Shaping a nanobody against a bacterial ABM domain-containing protein

A phenylalanine on a helix, with charged neighbors on either side, marked the site studied here. The target was a bacterial ABM domain-containing protein, and the site combined a helical face with nearby strands. The binder was a nanobody, a single antibody domain with loops called CDR1, CDR2 and CDR3. All structures and binding outcomes described here came from computation, and none was measured.

Target sequence: MVGGLKVILVKAGHEQEFERLFGELRETMREREPGCLLYALLRSQTNSRSYIVQEQYRDQASLDAHETSEHGKIYFPKIRAVLESITVEYFDVVIS

Starting nanobody: EVQLVESGGGLVQAGGSLRLSCVASGIELSKSPNAWYRQPPGNERDWVATIYGDSTSYADSVKGRFTVSRDNAKNTLYLQMNSLEPEDTATYYCWDFSYWIWGQGTLVTVSS

Predicted starting complex, target first:
């Protein structure tokens, strides 16, 4: 089981566009990515441009499928274009 | 500290060839899917090609003309572009799907 964390700062004035794009990606993932166990967007309570994405995948093959998906080819660059910054790290799930 | 740096762009006549390079630092390209995207002037970025392990895939508009490859020892992604057309004019970006990063891009201009 693979865990992931994206730490995101959205470009000022693009928060609604970001949330709309993320919502569309997430609904597509519900239909097409059965190996994605968690894909949640959290907004900071103190900085409205700061977000975290929490991710969990059944295995590495499920993460690979997410990263190479047809919907990712379209949505990932569109989402990246409205971000000021992003960092991504993946983890082994030790206790869940 | 994670960087992708594209190079090899330039001015070329229709029918010509170019080879683009993308050198990565701070990550190992072989451990994630990598792609080339391109942005024609005044347009959105379009997917061109993806490589992951032994698997490659291409946009219909470039199949048979473009080849993506990777040299793991040099941590470098390549795009060989043959039979270039004016419609291939764009800034080309290297992308890593795990880190969500691109470089500054390299401009390809194809003249008639």

Numbering runs sequentially along each chain and follows no antibody scheme. At the start, the target's phenylalanine, Phe76, lay against Trp95, Phe97 and Trp100 of CDR3. The nanobody's framework residues Tyr37, Trp47 and Trp102 covered the target's Lys73, Pro77 and Arg80, while its CDR1 and CDR2 faced the target's Asp64, Glu67 and Thr68. Every mutation below was in the nanobody, and each variant was built on and compared with the best design so far.

Tyr52Phe/Ser57Asp, in CDR2, improved predicted binding. Phe52 still rested against the target's Asp64, though without the hydroxyl it lost tyrosine's hydrogen bond. Ser57 had made no lasting contact, whereas Asp57 formed a salt bridge with the target's Lys73, despite lying near the like-charged Glu70. The new charge pair may have outweighed those costs. Both mutations were carried forward.

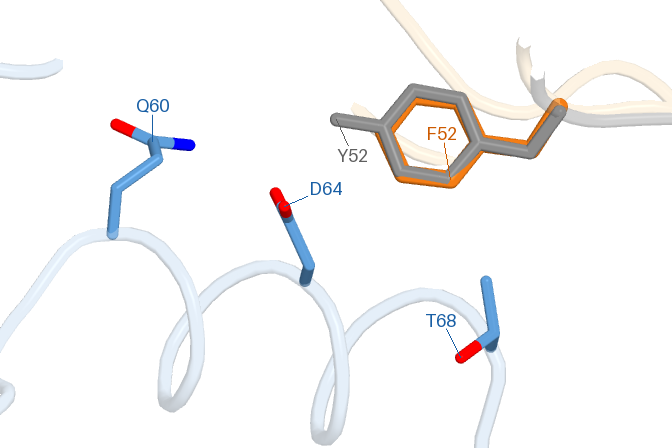
Tyr52Phe near the target's Gln60, Asp64 and Thr68, with the old side chain gray, the new one orange and target residues blue. These views use one predicted model apiece and draw its polar contacts as dashes; the text follows the consensus of the predictions, so the two can differ.

Ser30Gly/Asp57Ser/Phe97Tyr was disfavored by the calculation. Position 30 in CDR1 stayed clear of the target. Serine at 57 gave up the salt bridge to the target's Lys73, and Tyr97 kept phenylalanine's contacts with Glu67 and Phe76 but not the one it had by then with Lys73. A looser hold on that lysine was a plausible cause.

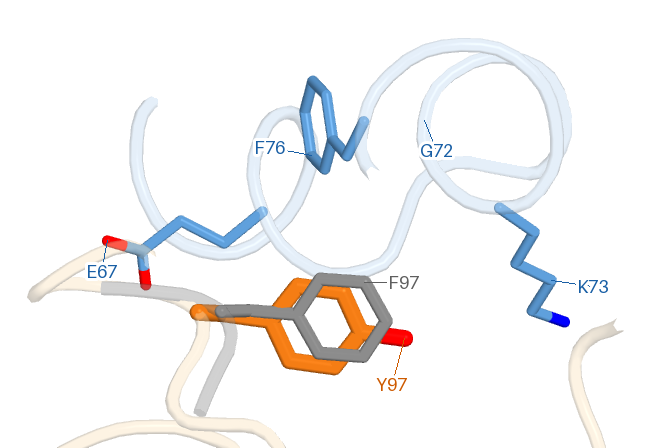
Phe97Tyr beside the target's Glu67, Gly72, Lys73 and Phe76.

Phe97His/Tyr99Lys, in CDR3, was expected to reduce affinity. The smaller, more polar His97 no longer reached the target's Lys73, and Lys99, like the tyrosine before it, only grazed the strand around Val88. The nanobody also lost hydrogen bonds from Tyr37 to the target's Lys73 backbone and from Ser98 to Glu67.

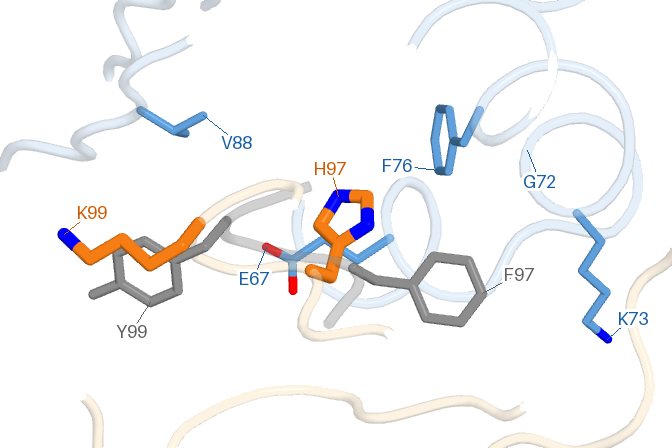
Phe97His and Tyr99Lys with the target's Glu67, Gly72, Lys73, Phe76 and Val88.

With Phe52Lys/Phe97His, predicted binding was reduced. Lys52 added a salt bridge to the target's Asp64, where phenylalanine had merely leaned. However, His97 again lost contact with the target's Lys73, and the nanobody's Tyr37 again lost its hydrogen bond. That repetition suggested histidine was the liability.

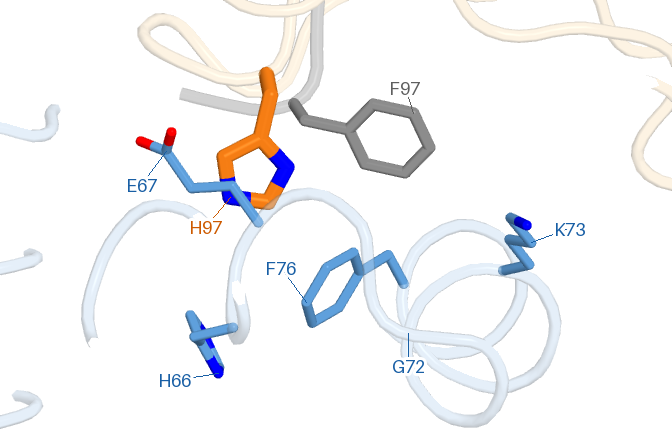
Phe97His among the target's His66, Glu67, Gly72, Lys73 and Phe76.

The calculation favored Ser32His/Ser98Gly. In CDR1, Ser32 had made no steady contact, but His32 hydrogen-bonded to the target's Glu67 and lay against both Glu67 and Tyr90. Gly98 traded serine's hydrogen bond to Glu67 for a backbone bond to Tyr90, and the nanobody's Tyr99 settled onto Val88 and Tyr90. Removing one side chain probably made room for the other, extending the interface onto the strand. This became the best design so far.

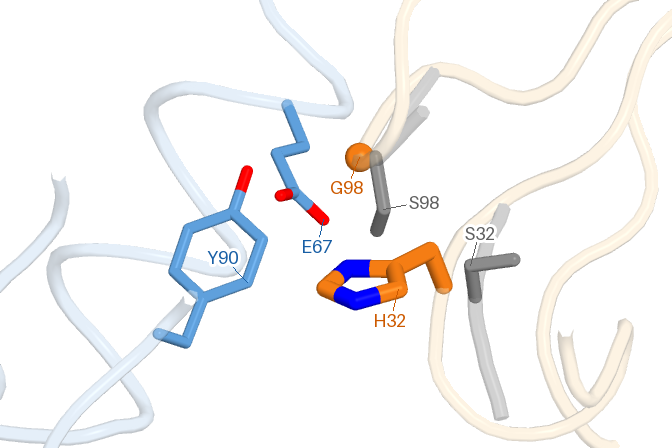
Ser32His and Ser98Gly near the target's Glu67 and Tyr90.

Lys31Leu/Phe97His sharply reduced predicted binding. Neither residue at CDR1 position 31 engaged the target. His97 brought the same losses at the target's Lys73 as before, and now the nanobody's His32 lost its packing against Glu67 and Trp95 left Phe76. New contacts from the nanobody's Trp100 and Trp102 apparently did not compensate.

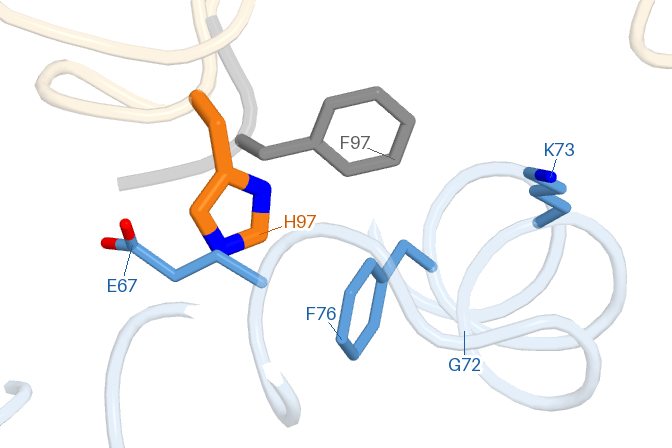
Phe97His with the target's Glu67, Gly72, Lys73 and Phe76.

Glu28Asp/Pro33Ala/Phe52Lys was expected to enhance affinity. CDR1 position 28 remained away from the target. Proline has no backbone NH, and alanine, which has one, gained a backbone hydrogen bond to the target's Glu67 while giving up contact with Thr68. Lys52 again paired with Asp64, this time with Phe97 in place, although that ring lost touch with Lys73. Either new polar bond could have helped, and all three mutations were kept.

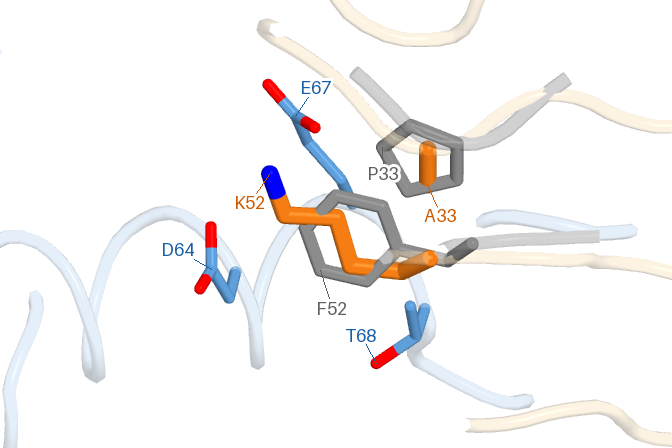
Pro33Ala and Phe52Lys facing the target's Asp64, Glu67 and Thr68.

Predicted binding fell with Gly98Leu/Tyr99Phe. Leu98 nestled against the target's Leu63, Glu67 and Tyr90, but glycine's backbone bond disappeared, as did all of His32's contacts from the nanobody side. Phe99 kept the target's Val88 and lost Tyr90. Leucine seemed to take the space that histidine needed.

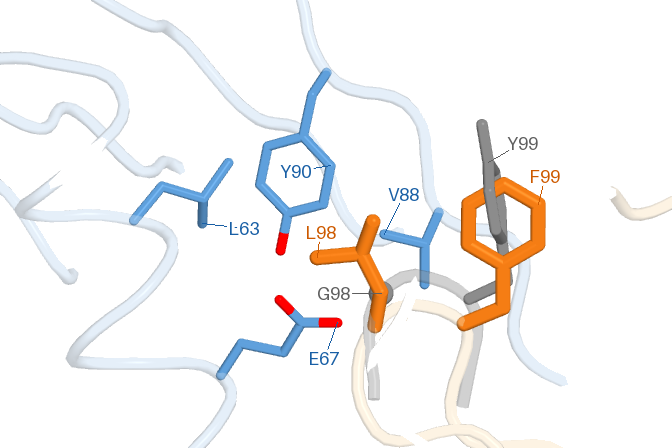
Gly98Leu and Tyr99Phe with the target's Leu63, Glu67, Val88 and Tyr90.

His32Ser/Tyr99Lys was disfavored by the calculation. Ser32 only brushed the target's Glu67, and Lys99 exchanged tyrosine's broad contact with Val88 and Tyr90 for a hydrogen bond to the Val88 backbone. The nanobody's Gly98 also lost its bond to Tyr90. Releasing that target tyrosine probably cost more than new salt bridges elsewhere returned.

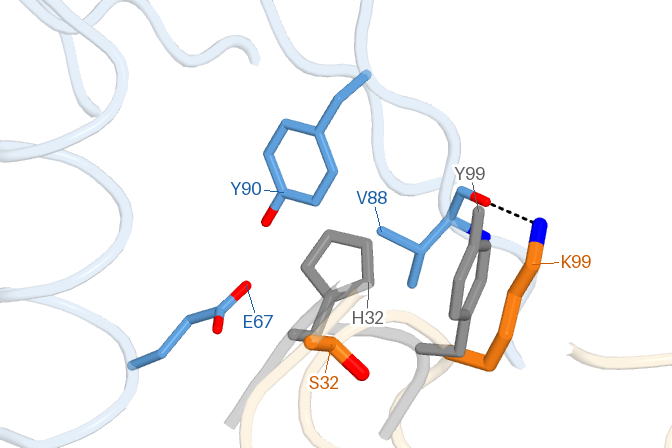
His32Ser and Tyr99Lys beside the target's Glu67, Val88 and Tyr90.

Ala33Lys/Asp57Tyr/Phe97Lys was expected to reduce affinity greatly. No reliable bound arrangement emerged, so the new contacts could not be read. The mutations replaced residues that had met the target's Glu67, Lys73 and Phe76, and a charged lysine would be an awkward neighbor for that last, nonpolar ring.

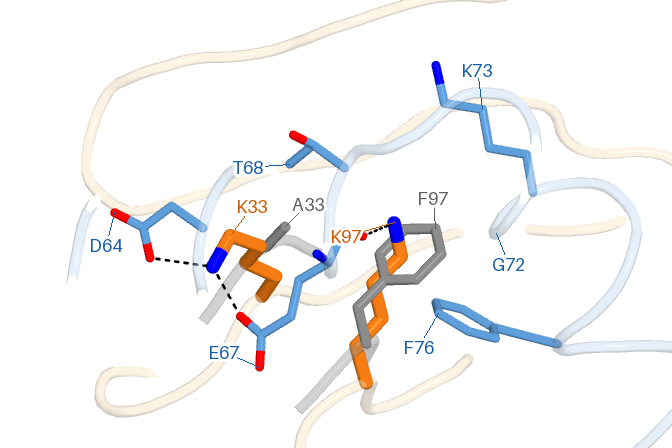
Ala33Lys and Phe97Lys with the target's Asp64, Glu67, Thr68, Gly72, Lys73 and Phe76.

For His32Lys/Ala33Arg, predicted binding was much reduced. Lys32 formed a salt bridge with the target's Glu67 but lost histidine's contact with Tyr90. Arg33 reached Glu70 and the backbone of Thr68 and Ser69, abandoning alanine's bond to Glu67, and the nanobody's Lys52 parted from Asp64. Complementary charge evidently could not replace the close fit of the shorter residues.

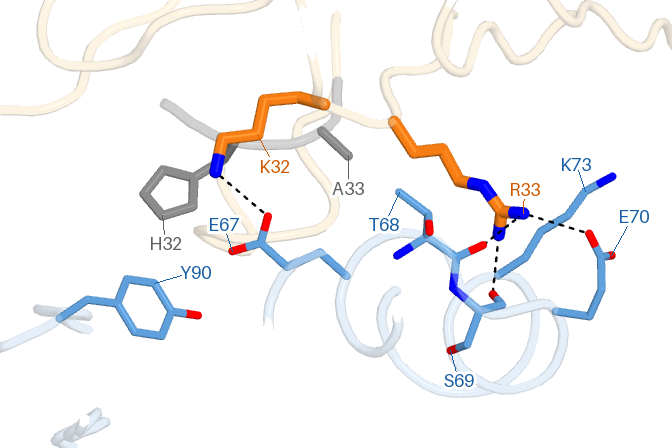
His32Lys and Ala33Arg near the target's Glu67, Thr68, Ser69, Glu70, Lys73 and Tyr90.

Asp57Tyr/Phe97Thr left predicted binding about unchanged, and was not adopted. Tyr57 lay against the target's Thr68, shedding both the attraction to Lys73 and the repulsion from Glu70. Thr97 still touched Glu67 and Phe76, although the nanobody's Trp95 lost Phe76. Thus neither the charge at 57 nor the ring at 97 appeared indispensable, at least in this combination.

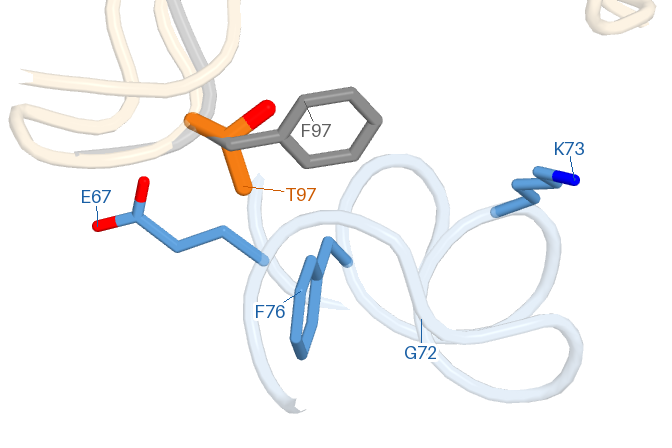
Phe97Thr beside the target's Glu67, Gly72, Lys73 and Phe76.

The calculation strongly disfavored Ala33Lys/Lys52Leu/Phe97Ile. Lys33 formed salt bridges with the target's Asp64 and Glu67, but alanine's backbone bond vanished along with the contacts of neighboring His32. Leu52 could not pair with Asp64 and scarcely reached Thr68, while Ile97 lost Phe76. With so much disturbed, no single mutation could be blamed.

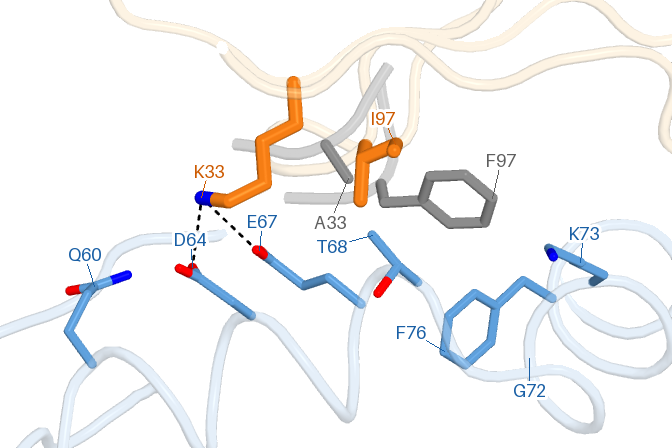
Ala33Lys and Phe97Ile with the target's Gln60, Asp64, Glu67, Thr68, Gly72, Lys73 and Phe76.

Thr50Ile/Asp57Ser, in CDR2, lowered predicted binding. Ile50 pressed against the target's Lys73, which threonine had only skimmed, but Ser57 lost the salt bridge to it, and the nanobody's Ala33 no longer packed against Glu67. Serine, unlike tyrosine, found no substitute contact, which may explain the difference.

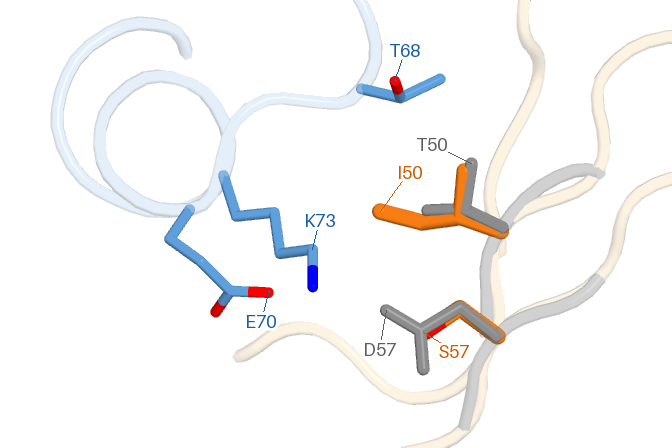
Thr50Ile and Asp57Ser near the target's Thr68, Glu70 and Lys73.

Phe97Tyr/Gly98Glu was expected to reduce affinity considerably. Tyr97 retained contact with the target's Glu67 and Phe76. Glu98 touched Tyr90 without glycine's backbone bond and placed a negative charge beside Glu67, while the nanobody's His32 again lost its contacts. Crowding and repulsion were likely contributors.

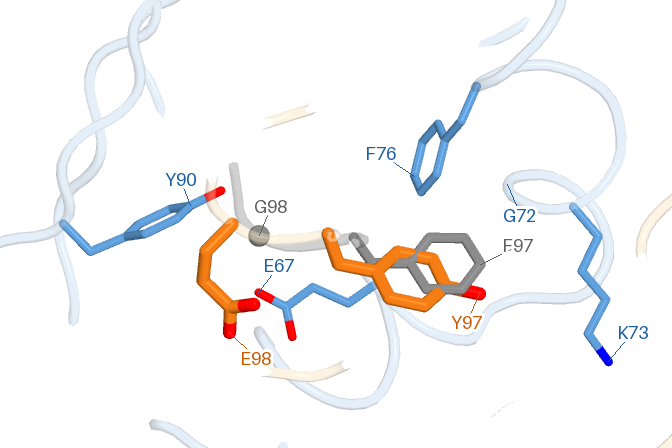
Phe97Tyr and Gly98Glu with the target's Glu67, Gly72, Lys73, Phe76 and Tyr90.

Predicted binding was reduced by Lys52Arg/Gly98Tyr/Tyr99Met. Arg52 bridged to the target's Glu67 as well as Asp64, and Tyr98 lay against Tyr90 and hydrogen-bonded to its backbone. Yet Met99 lost Tyr90 and hardly met Val88, and the nanobody's His32 was disengaged once more. Those losses may have masked any benefit from arginine.

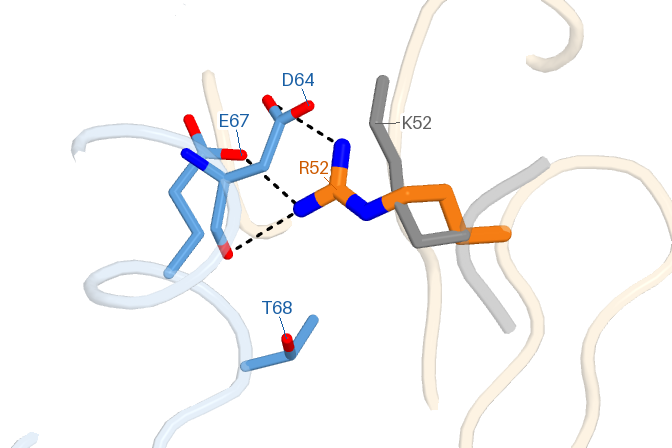
Lys52Arg facing the target's Asp64, Glu67 and Thr68.

Trp95Asp/Gly98Leu was heavily disfavored by the calculation. Asp95 gained a salt bridge with the target's Arg80 but gave up tryptophan's contact with Phe76. Leu98 again met Leu63, Glu67 and Tyr90 at the expense of the nanobody's His32. The drop exceeded that of the earlier Leu98 variant, hinting that the large ring at 95 mattered.

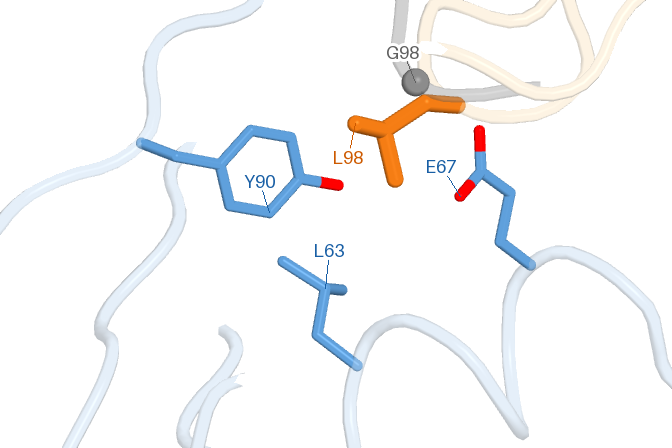
Gly98Leu among the target's Leu63, Glu67 and Tyr90.

Lys52Asp/Tyr99Trp brought a large reduction in predicted binding. Asp52 turned the salt bridge with the target's Asp64 into a meeting of like charges, and Trp99 kept Val88 but lost Tyr90. The nanobody's Ala33 and Trp95 also lost packing against the target's Glu67 and Phe76, respectively. Charge reversal was the most obvious suspect.

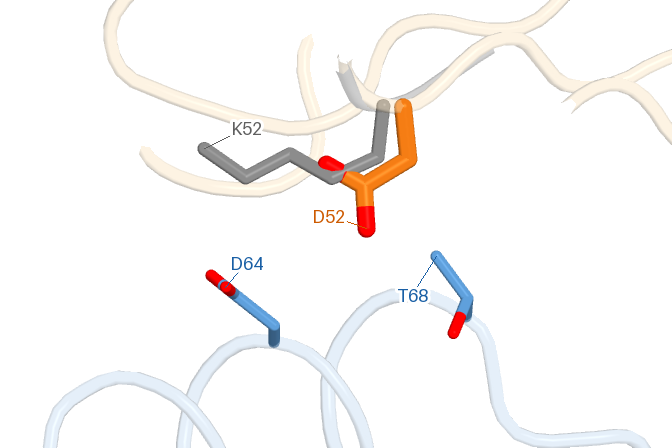
Lys52Asp near the target's Asp64 and Thr68.

The best design overall was the one reached with Glu28Asp/Pro33Ala/Phe52Lys. Relative to the start it carried Glu28Asp/Ser32His/Pro33Ala/Tyr52Lys/Ser57Asp/Ser98Gly, its predicted binding was greatly improved, and its interface was modelled with confidence.

Final nanobody: EVQLVESGGGLVQAGGSLRLSCVASGIDLSKHANAWYRQPPGNERDWVATIKGDSTDYADSVKGRFTVSRDNAKNTLYLQMNSLEPEDTATYYCWDFGYWIWGQGTLVTVSS

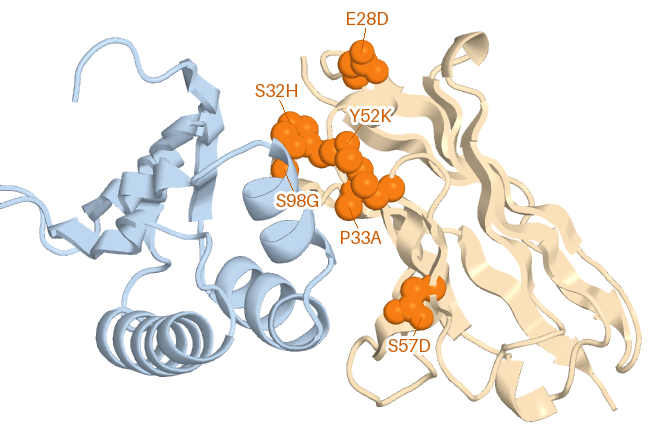
The whole final complex, with the target pale blue, the nanobody pale orange and side chains that differ from the start as orange spheres.

The predictions favored an aromatic core, with nanobody Trp95, Phe97 and Trp100 around the target's Phe76 and framework Tyr37, Trp47 and Trp102 over Lys73 and Pro77, though of these only 95 and 97 were varied. At the target's Glu67 and Tyr90, they favored a close fit: histidine at nanobody position 32, small alanine with a free backbone NH at 33, glycine at 98 and tyrosine at 99. At the edges, they favored lysine at 52 opposite the target's Asp64 and, less strictly, aspartate at 57 opposite Lys73.

The calculations disfavored variants with any larger residue replacing Gly98, long basic residues at 32 or 33, histidine at 97, or acids at 52, 95 or 98. Because mutations always came in groups, these preferences remain inferences. Across the series, an added salt bridge did not improve predicted binding when it came at the cost of the snug contacts around the target's Glu67, Phe76 and Tyr90.